Target, an Imm33-like domain-containing protein from Myxococcus: MTLNEAQQSLCQRAGAEFSPLPAGTRVAVARNLRSGDMPIYGVRYVTQPGGVGWFFWAGEGELSTDVDFFQALHVEHLEEWCPLVLPYLALPPGWRFLTDGEVDDVWFDQATLDRPIS

Starting design, a minibinder of 93 residues: MDLSKLSDEELRKEIEKRAEEALEEMKEEFKGEPNAEKKIKFRLYWFLGELSLKYGINFKNLGLSMEELVKYGVEKFSEALELEKTLKEKLSQ

Predicted complex (target, then binder):
């Protein structure tokens, strides 16, 4: 199964519109995404001009408020950083997921769609 | 409601209320699903973390522990599941 087919299948299972990212799109990744900590969390906001829409981080507990906790990454590099997120990338704005590689949970959150990350 | 303007006691109560509401929604959503306890644990961490970030809440300053709140929520879900199992066994007699 190709990645595109996996992304389409995941969107269909969730009841979400298939919304693939164009090549060259940037996403926000947390410093701890490569740590091996679980679960992996992802949320897609409406992308603002000059900004990113997707945010990914790892692990349980409070989110860091450090200005450098998230950094921009071209989507083509996500496989190296955290391949577990790849099937979820085509979920549209407003959608969230979590996964530990065996269990996943995918849902829509209206508040996420209504408010860009600040 | 602007949570940043609440007293510590008011804020603690509001956090607990919102966590209980979220937990009840999660219980209904995951009813009968495999791995429900793990999903609820992960969802609760996200819910509380997002609340903290959005409103500038420091759980430690309020005498709260995010880990303990999540553990309690998972325990309440597990208790409800055990009660349901017990009732099914008695009704099958």

The site lay across several target strands and their neighboring loops. It combined aromatic and aliphatic residues (Tyr41, Trp57, Leu98, Trp107) with acids (Glu60, Asp100, Asp105) and the basic Arg96. The starting binder met it mainly with helix 2, placing Phe42 and Trp46 against the nonpolar surface and forming salt bridges through Lys38, Lys41, Arg43 and Glu50. Every structure and every effect on binding described here was computed, and none was measured. Each variant was compared with the parent sequence, meaning the best design up to that point.

R43F was predicted to impair binding severely. In helix 2 of the binder, Arg43 had formed a salt bridge with the target's Asp105 while resting against Trp107. With phenylalanine there, the complex could not be modelled reliably. A ring might suit a neighboring tryptophan, but it offers nothing to a carboxylate.

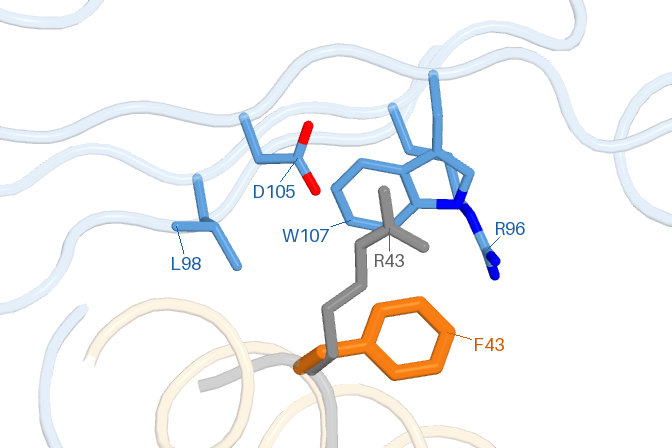
R43F near the target's Asp105 and Trp107, with the old side chain gray, the new one orange and target residues blue. Only one of the repeated predictions is pictured each time, with dashes for its possible hydrogen bonds; the text follows the consensus of the predictions, so the two can differ.

Summary for F42L: a large predicted setback. The binder's Phe42, also in helix 2, had lain against the target's Pro39, Leu98 and Asp100, with a backbone hydrogen bond to Tyr41. The variant had no dependable placement. Leucine is also hydrophobic, so the site may have needed the breadth of a flat ring.

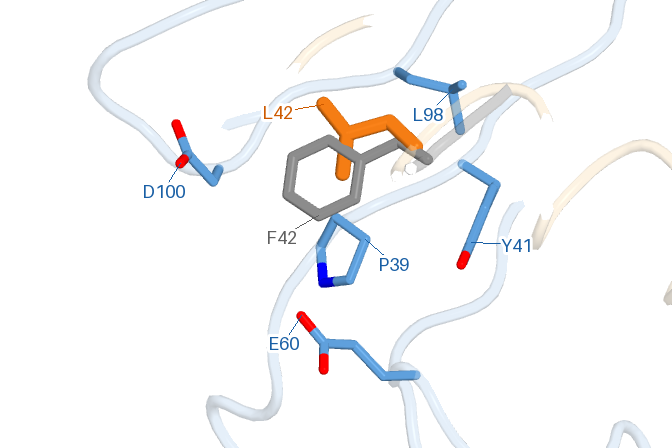
F42L with the target's Pro39, Tyr41, Leu98 and Asp100.

Under R43M, predicted binding to the target was far worse, and the binder's position became uncertain. Methionine keeps a long, flexible chain that could lie along the target's Trp107, but cannot pair with Asp105. This suggested that nonpolar contact alone was insufficient at binder position 43.

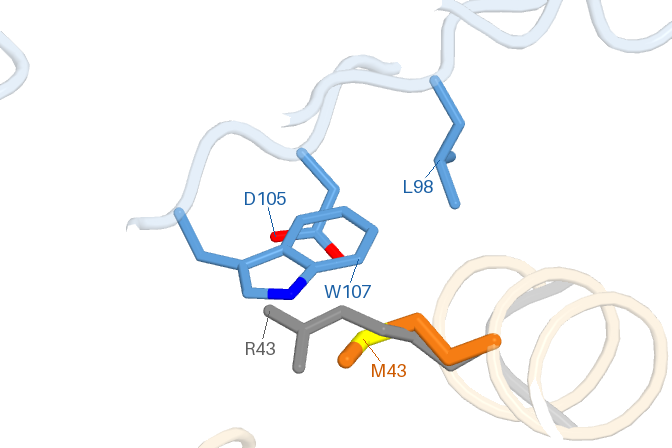
R43M overlaid on the parent's pose, beside the target's Leu98, Asp105 and Trp107.

F30I+N35Q+R43E+W46E was expected to weaken binding greatly. The binder's Phe30, in helix 1, had touched the target's Asp105, and its loop residue Asn35 had touched Val103. Trp46, in helix 2, had nestled among the target's Tyr41, Val43, Trp57, Arg96 and Trp107. No credible complex emerged. Putting one acid near Asp105 and another in a largely aromatic pocket looked unfavorable, but the four swaps could not be judged separately.

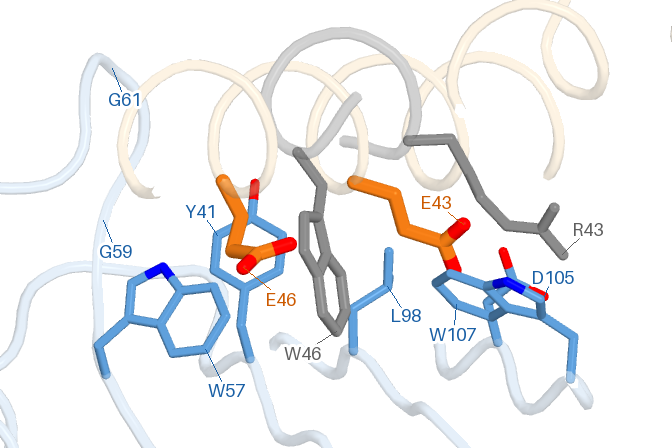
W46E and R43E overlaid on the parent's pose, with the target's Tyr41, Trp57, Asp105 and Trp107.

Summary for R43V: a major setback in the prediction, leaving the docking unresolved. Valine is short, uncharged and poorly suited to helices. It presumably gave up both the salt bridge to the target's Asp105 and the reach toward Trp107.

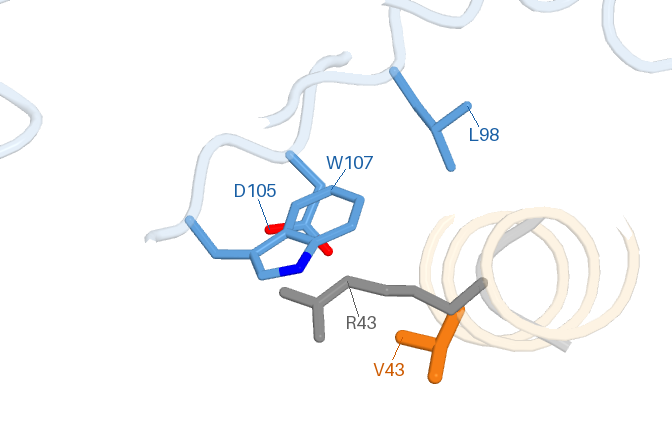
R43V beside the target's Leu98, Asp105 and Trp107.

Under E50D, binding was expected to be much worse. The binder's Glu50, in helix 2, had formed a salt bridge with the target's Arg96, and the variant could not be placed with certainty. Aspartate keeps the charge but is one methylene shorter and less favorable in a helix, and either difference could have mattered.

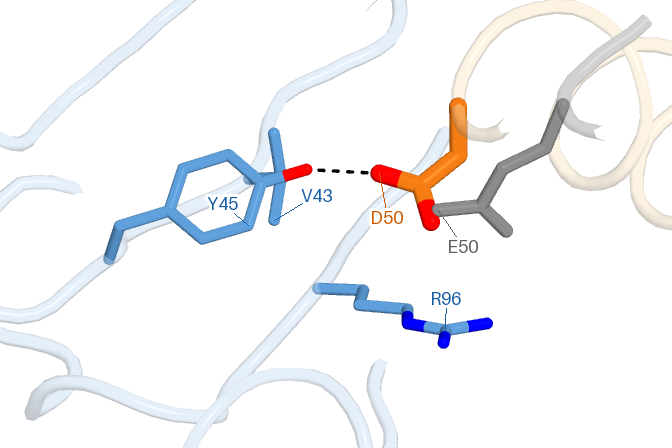
E50D with the target's Val43, Tyr45 and Arg96.

K39A+F42L+R43K+M66Y was predicted to damage binding badly, and gave no trustworthy arrangement. The binder's Lys39, in helix 2, had leaned on the target's Val103 and Asp105, while Met66, in helix 3, had covered Gly61 and Glu62. Because F42L had already been very harmful alone, this variant could not show whether lysine might replace the binder's Arg43.

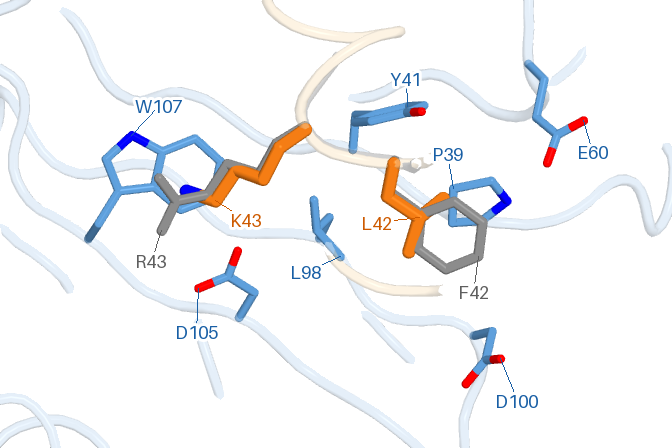
F42L and R43K overlaid on the parent's pose, with the target's Pro39, Leu98, Asp105 and Trp107.

Summary for E50Q: a steep predicted setback, again without a well-defined complex. Glutamine has the length of glutamate but lacks the charge needed for a salt bridge with the target's Arg96. Together with E50D, this suggested that both reach and charge mattered in this parent sequence.

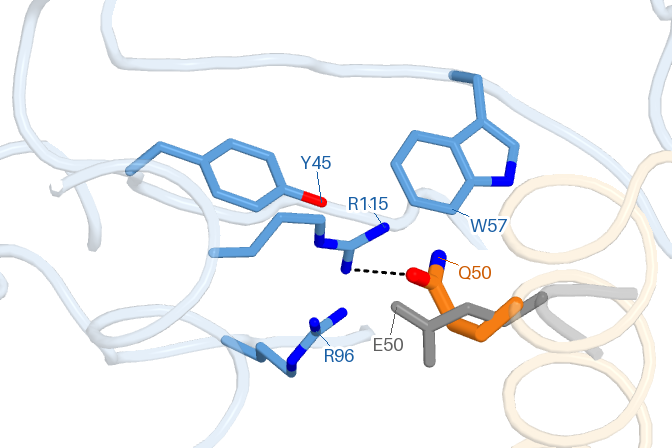
E50Q with the target's Tyr45, Trp57, Arg96 and Arg115.

Under K39N, modelled binding was far poorer and the binding mode was unclear. Asparagine probably could not reproduce the contact that the binder's long Lys39 had made with the target's Val103 and Asp105. The swap also removed a positive charge beside an acidic patch.

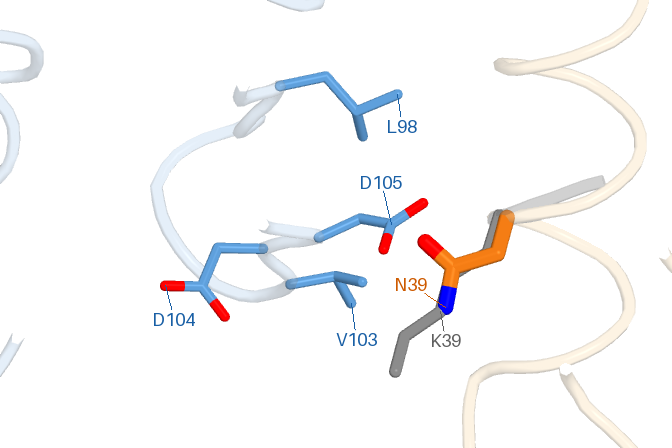
K39N overlaid on the parent's pose, near the target's Val103, Asp104 and Asp105.

G49L was expected to impair binding. Gly49, in binder helix 2, had only grazed the target's Leu63, whereas leucine reached both Leu63 and Trp57. However, the binder's Phe42 lost its backbone hydrogen bond to the target's Tyr41, and the binder's Tyr45 lost contact with Gly61. The added bulk may have nudged the helix out of place, costing more than it gained.

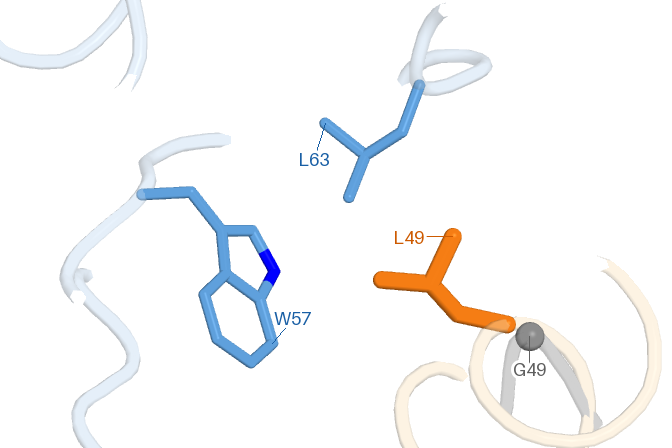
G49L beside the target's Trp57 and Leu63.

Summary for K54R: a large predicted improvement. Lys54, in binder helix 2, had made no lasting contact with the target. Arginine lay against the target's Arg115 and Ile117 and hydrogen-bonded to the backbone of Arg115. Its broad guanidinium group suits such bonding, which apparently outweighed the proximity of two positive charges.

The rest of the interface adjusted. The binder's Tyr45 gained contact with the target's Tyr41, and its Arg18 came near the target's Arg115. The binder's Glu50 lost its salt bridge, Phe42 its backbone hydrogen bond, and Leu53 its contact with the target's Leu63. This variant became the parent sequence.

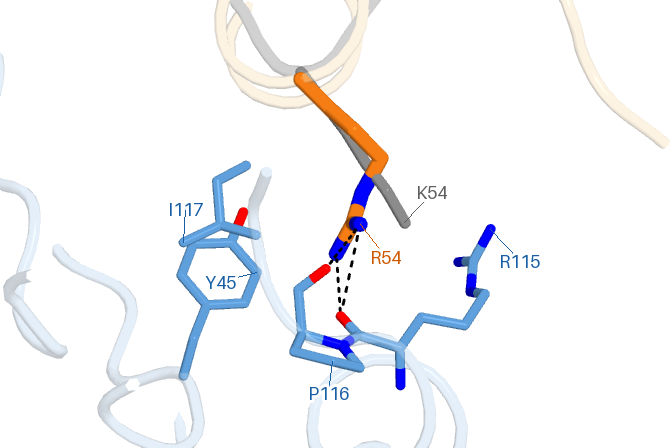
K54R with the old binder overlaid on the new pose, beside the target's Arg115, Pro116 and Ile117.

Under W46R, predicted binding was much worse, with no reliable docking. The binder's Trp46 had occupied the pocket lined by the target's Tyr41, Val43, Trp57, Arg96 and Trp107, and had hydrogen-bonded to the backbone of Gly42. Arginine probably filled that space poorly while bringing a positive charge toward Arg96.

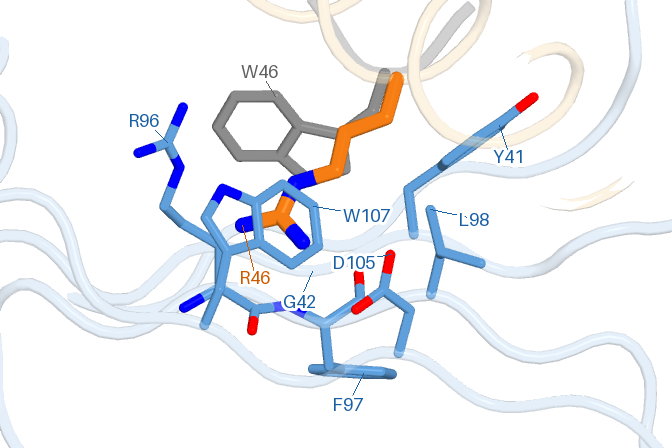
W46R overlaid on the parent's pose, among the target's Tyr41, Gly42, Arg96 and Trp107.

R18L was predicted to improve binding. Arg18, in binder helix 1, had sat near the target's Arg115, and leucine removed that like-charge pairing without making a steady contact of its own. The binder's Trp46 also gained contact with the target's Leu98 and a hydrogen bond to the backbone of Phe97. Relief of repulsion was the likely explanation, and R18L joined K54R in the parent sequence.

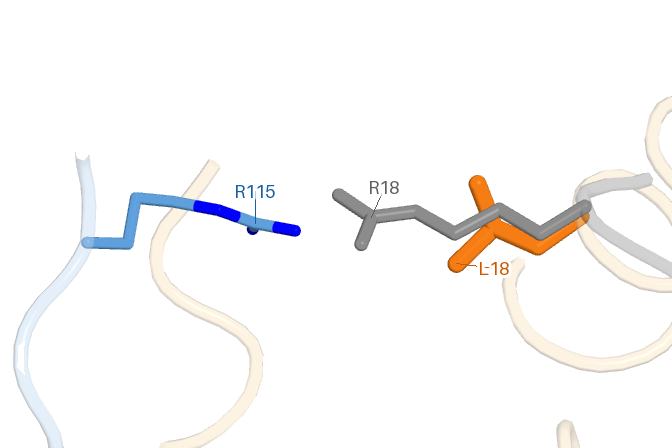
R18L and the target's Arg115.

Summary for A19K+W46R+M66Y+E68I: a severe predicted setback. The binder adopted a different pose, in which its Arg46 lay outside the pocket, pairing with the target's Asp105 and touching Trp107. In helix 3, Tyr66 met the target's Glu60 and Leu63 instead of Gly61 and Glu62. Binder positions 19 and 68 had no steady target contact before or after. The result agreed with W46R alone, although the other swaps may have contributed.

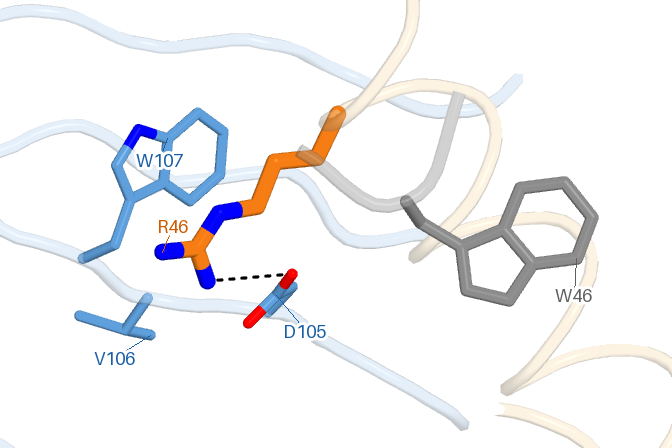
W46R with the old binder overlaid on the new pose, near the target's Asp105, Val106 and Trp107.

Under K27S+F42Y+W46F+L53I, binding was predicted to be better. The binder's Tyr42 kept the phenylalanine's contacts with the target's Pro39, Leu98, Asp100 and Val103 and added a hydrogen bond to Asp100, a natural partner for its hydroxyl. Phe46 kept a ring in the pocket, though it lacked tryptophan's hydrogen bonds to the target backbone. In helix 2, Ile53 touched the target's Trp57, Leu63 and Phe70, where leucine had by then been touching Tyr45, Phe55 and Phe70.

Binder position 27, in helix 1, stayed out of the interface, and the binder's Glu50 regained its salt bridge to the target's Arg96. No single swap could be credited, and all four passed into the parent sequence.

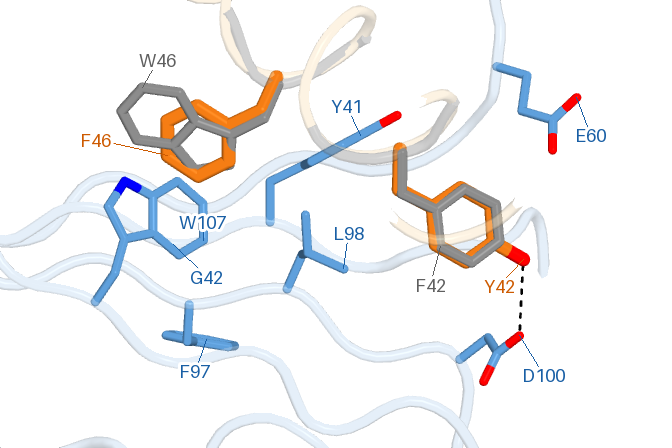
W46F and F42Y with the target's Tyr41, Leu98, Asp100 and Trp107.

Y42V was predicted to reduce binding sharply, and left the binder without a convincing placement. Valine had neither the hydroxyl that bonded to the target's Asp100 nor the ring that spanned Pro39, Leu98 and Val103. As with F42L, an aliphatic side chain seemed inadequate here.

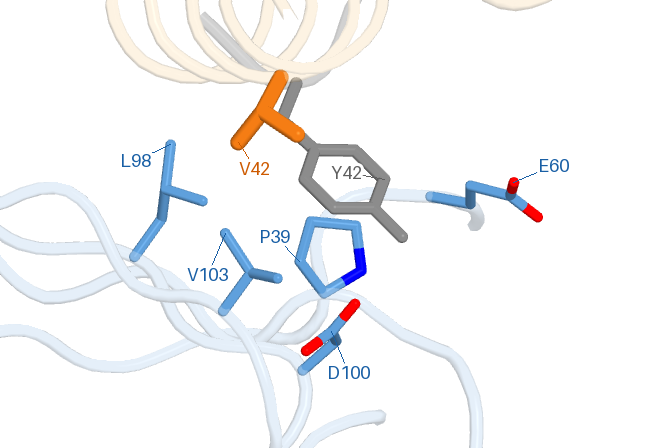
Y42V with the target's Pro39, Leu98, Asp100 and Val103.

Summary for M1R+Y42F+F46L+K60V: a large setback in computed binding. The pose shifted, and the binder's Phe42 lacked the hydrogen bond to the target's Asp100, though its backbone bond to Tyr41 returned. Leu46 still touched the target's Tyr41, Trp57 and Trp107 but no longer reached Gly42, Arg96 or Leu98. In the binder's loops, position 1 lost a faint contact with the target's Arg115, and position 60 lost its contact with Glu62. An underfilled pocket was a plausible cause, but was not tested alone.

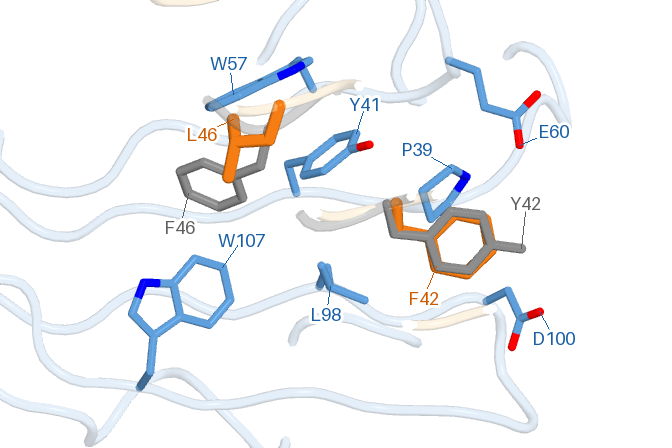
F46L and Y42F with the target's Tyr41, Trp57, Asp100 and Trp107.

Under F46R, binding was expected to be far worse, and no well-supported complex was found. The binder's Phe46 had sat among the target's Tyr41, Gly42, Trp57, Arg96, Leu98 and Trp107. As when it replaced tryptophan, a flexible cation appeared to be a poor substitute for a ring.

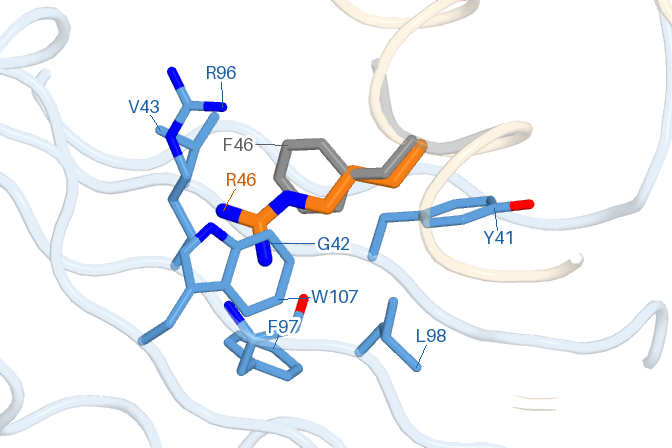
F46R overlaid on the parent's pose, among the target's Tyr41, Arg96, Leu98 and Trp107.

R43E was predicted to impair binding greatly. Glutamate still touched the target's Leu98 and Trp107, as arginine had, but the salt bridge with Asp105 became a close pairing of negative charges. The binder's Lys38 and Tyr42 also lost contact with the target's Val103, and its Met66 with Gly61. Since the nonpolar contacts at position 43 survived, charge was the likeliest explanation.

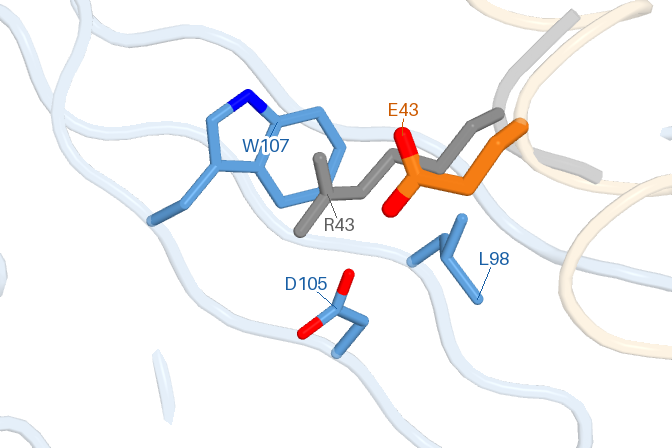
R43E beside the target's Leu98, Asp105 and Trp107.

The best design overall carried R18L+K27S+F42Y+W46F+L53I+K54R. It had a confidently modelled interface and was predicted to bind far better than the starting design.

Final sequence: MDLSKLSDEELRKEIEKLAEEALEEMSEEFKGEPNAEKKIKYRLYFFLGELSIRYGINFKNLGLSMEELVKYGVEKFSEALELEKTLKEKLSQ

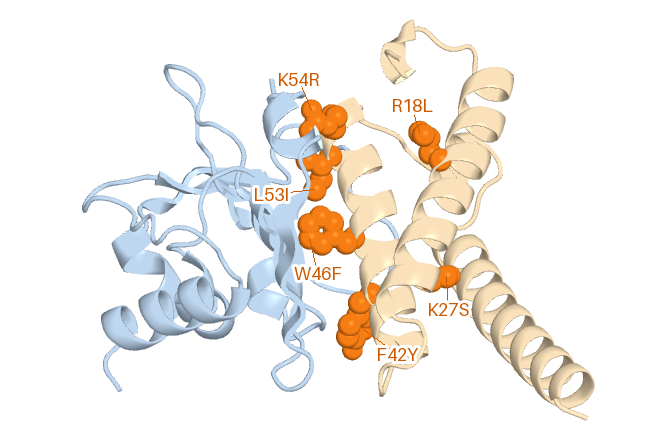
The final complex, with the target pale blue, the binder pale orange and the side chains that differ from the start as orange spheres.

The predictions favored an interface carried by binder helix 2, with two aromatic residues at its center. Position 42 called for a ring over the target's Pro39 and Leu98, with tyrosine also able to bond to Asp100. Position 46 called for phenylalanine or tryptophan among the target's Tyr41, Trp57 and Trp107. Beside them, the binder's Ile53 supplied nonpolar contact with the target's Trp57, Leu63 and Phe70.

Around this core, the predictions favored arginine at binder position 43 facing the target's Asp105, glutamate at 50 facing Arg96, and arginine at 54 bonding to the backbone of Arg115 and Pro116. The binder's Lys38 and Lys41 kept their salt bridges to the target's Asp100 and Glu60, though neither was varied. The changes predicted to be worth avoiding were aliphatic residues at binder position 42, arginine at 46, neutral or acidic residues at 43, asparagine at 39, added bulk at 49, a shortened or neutralized acid at 50, and a positive charge at 18 near the target's Arg115.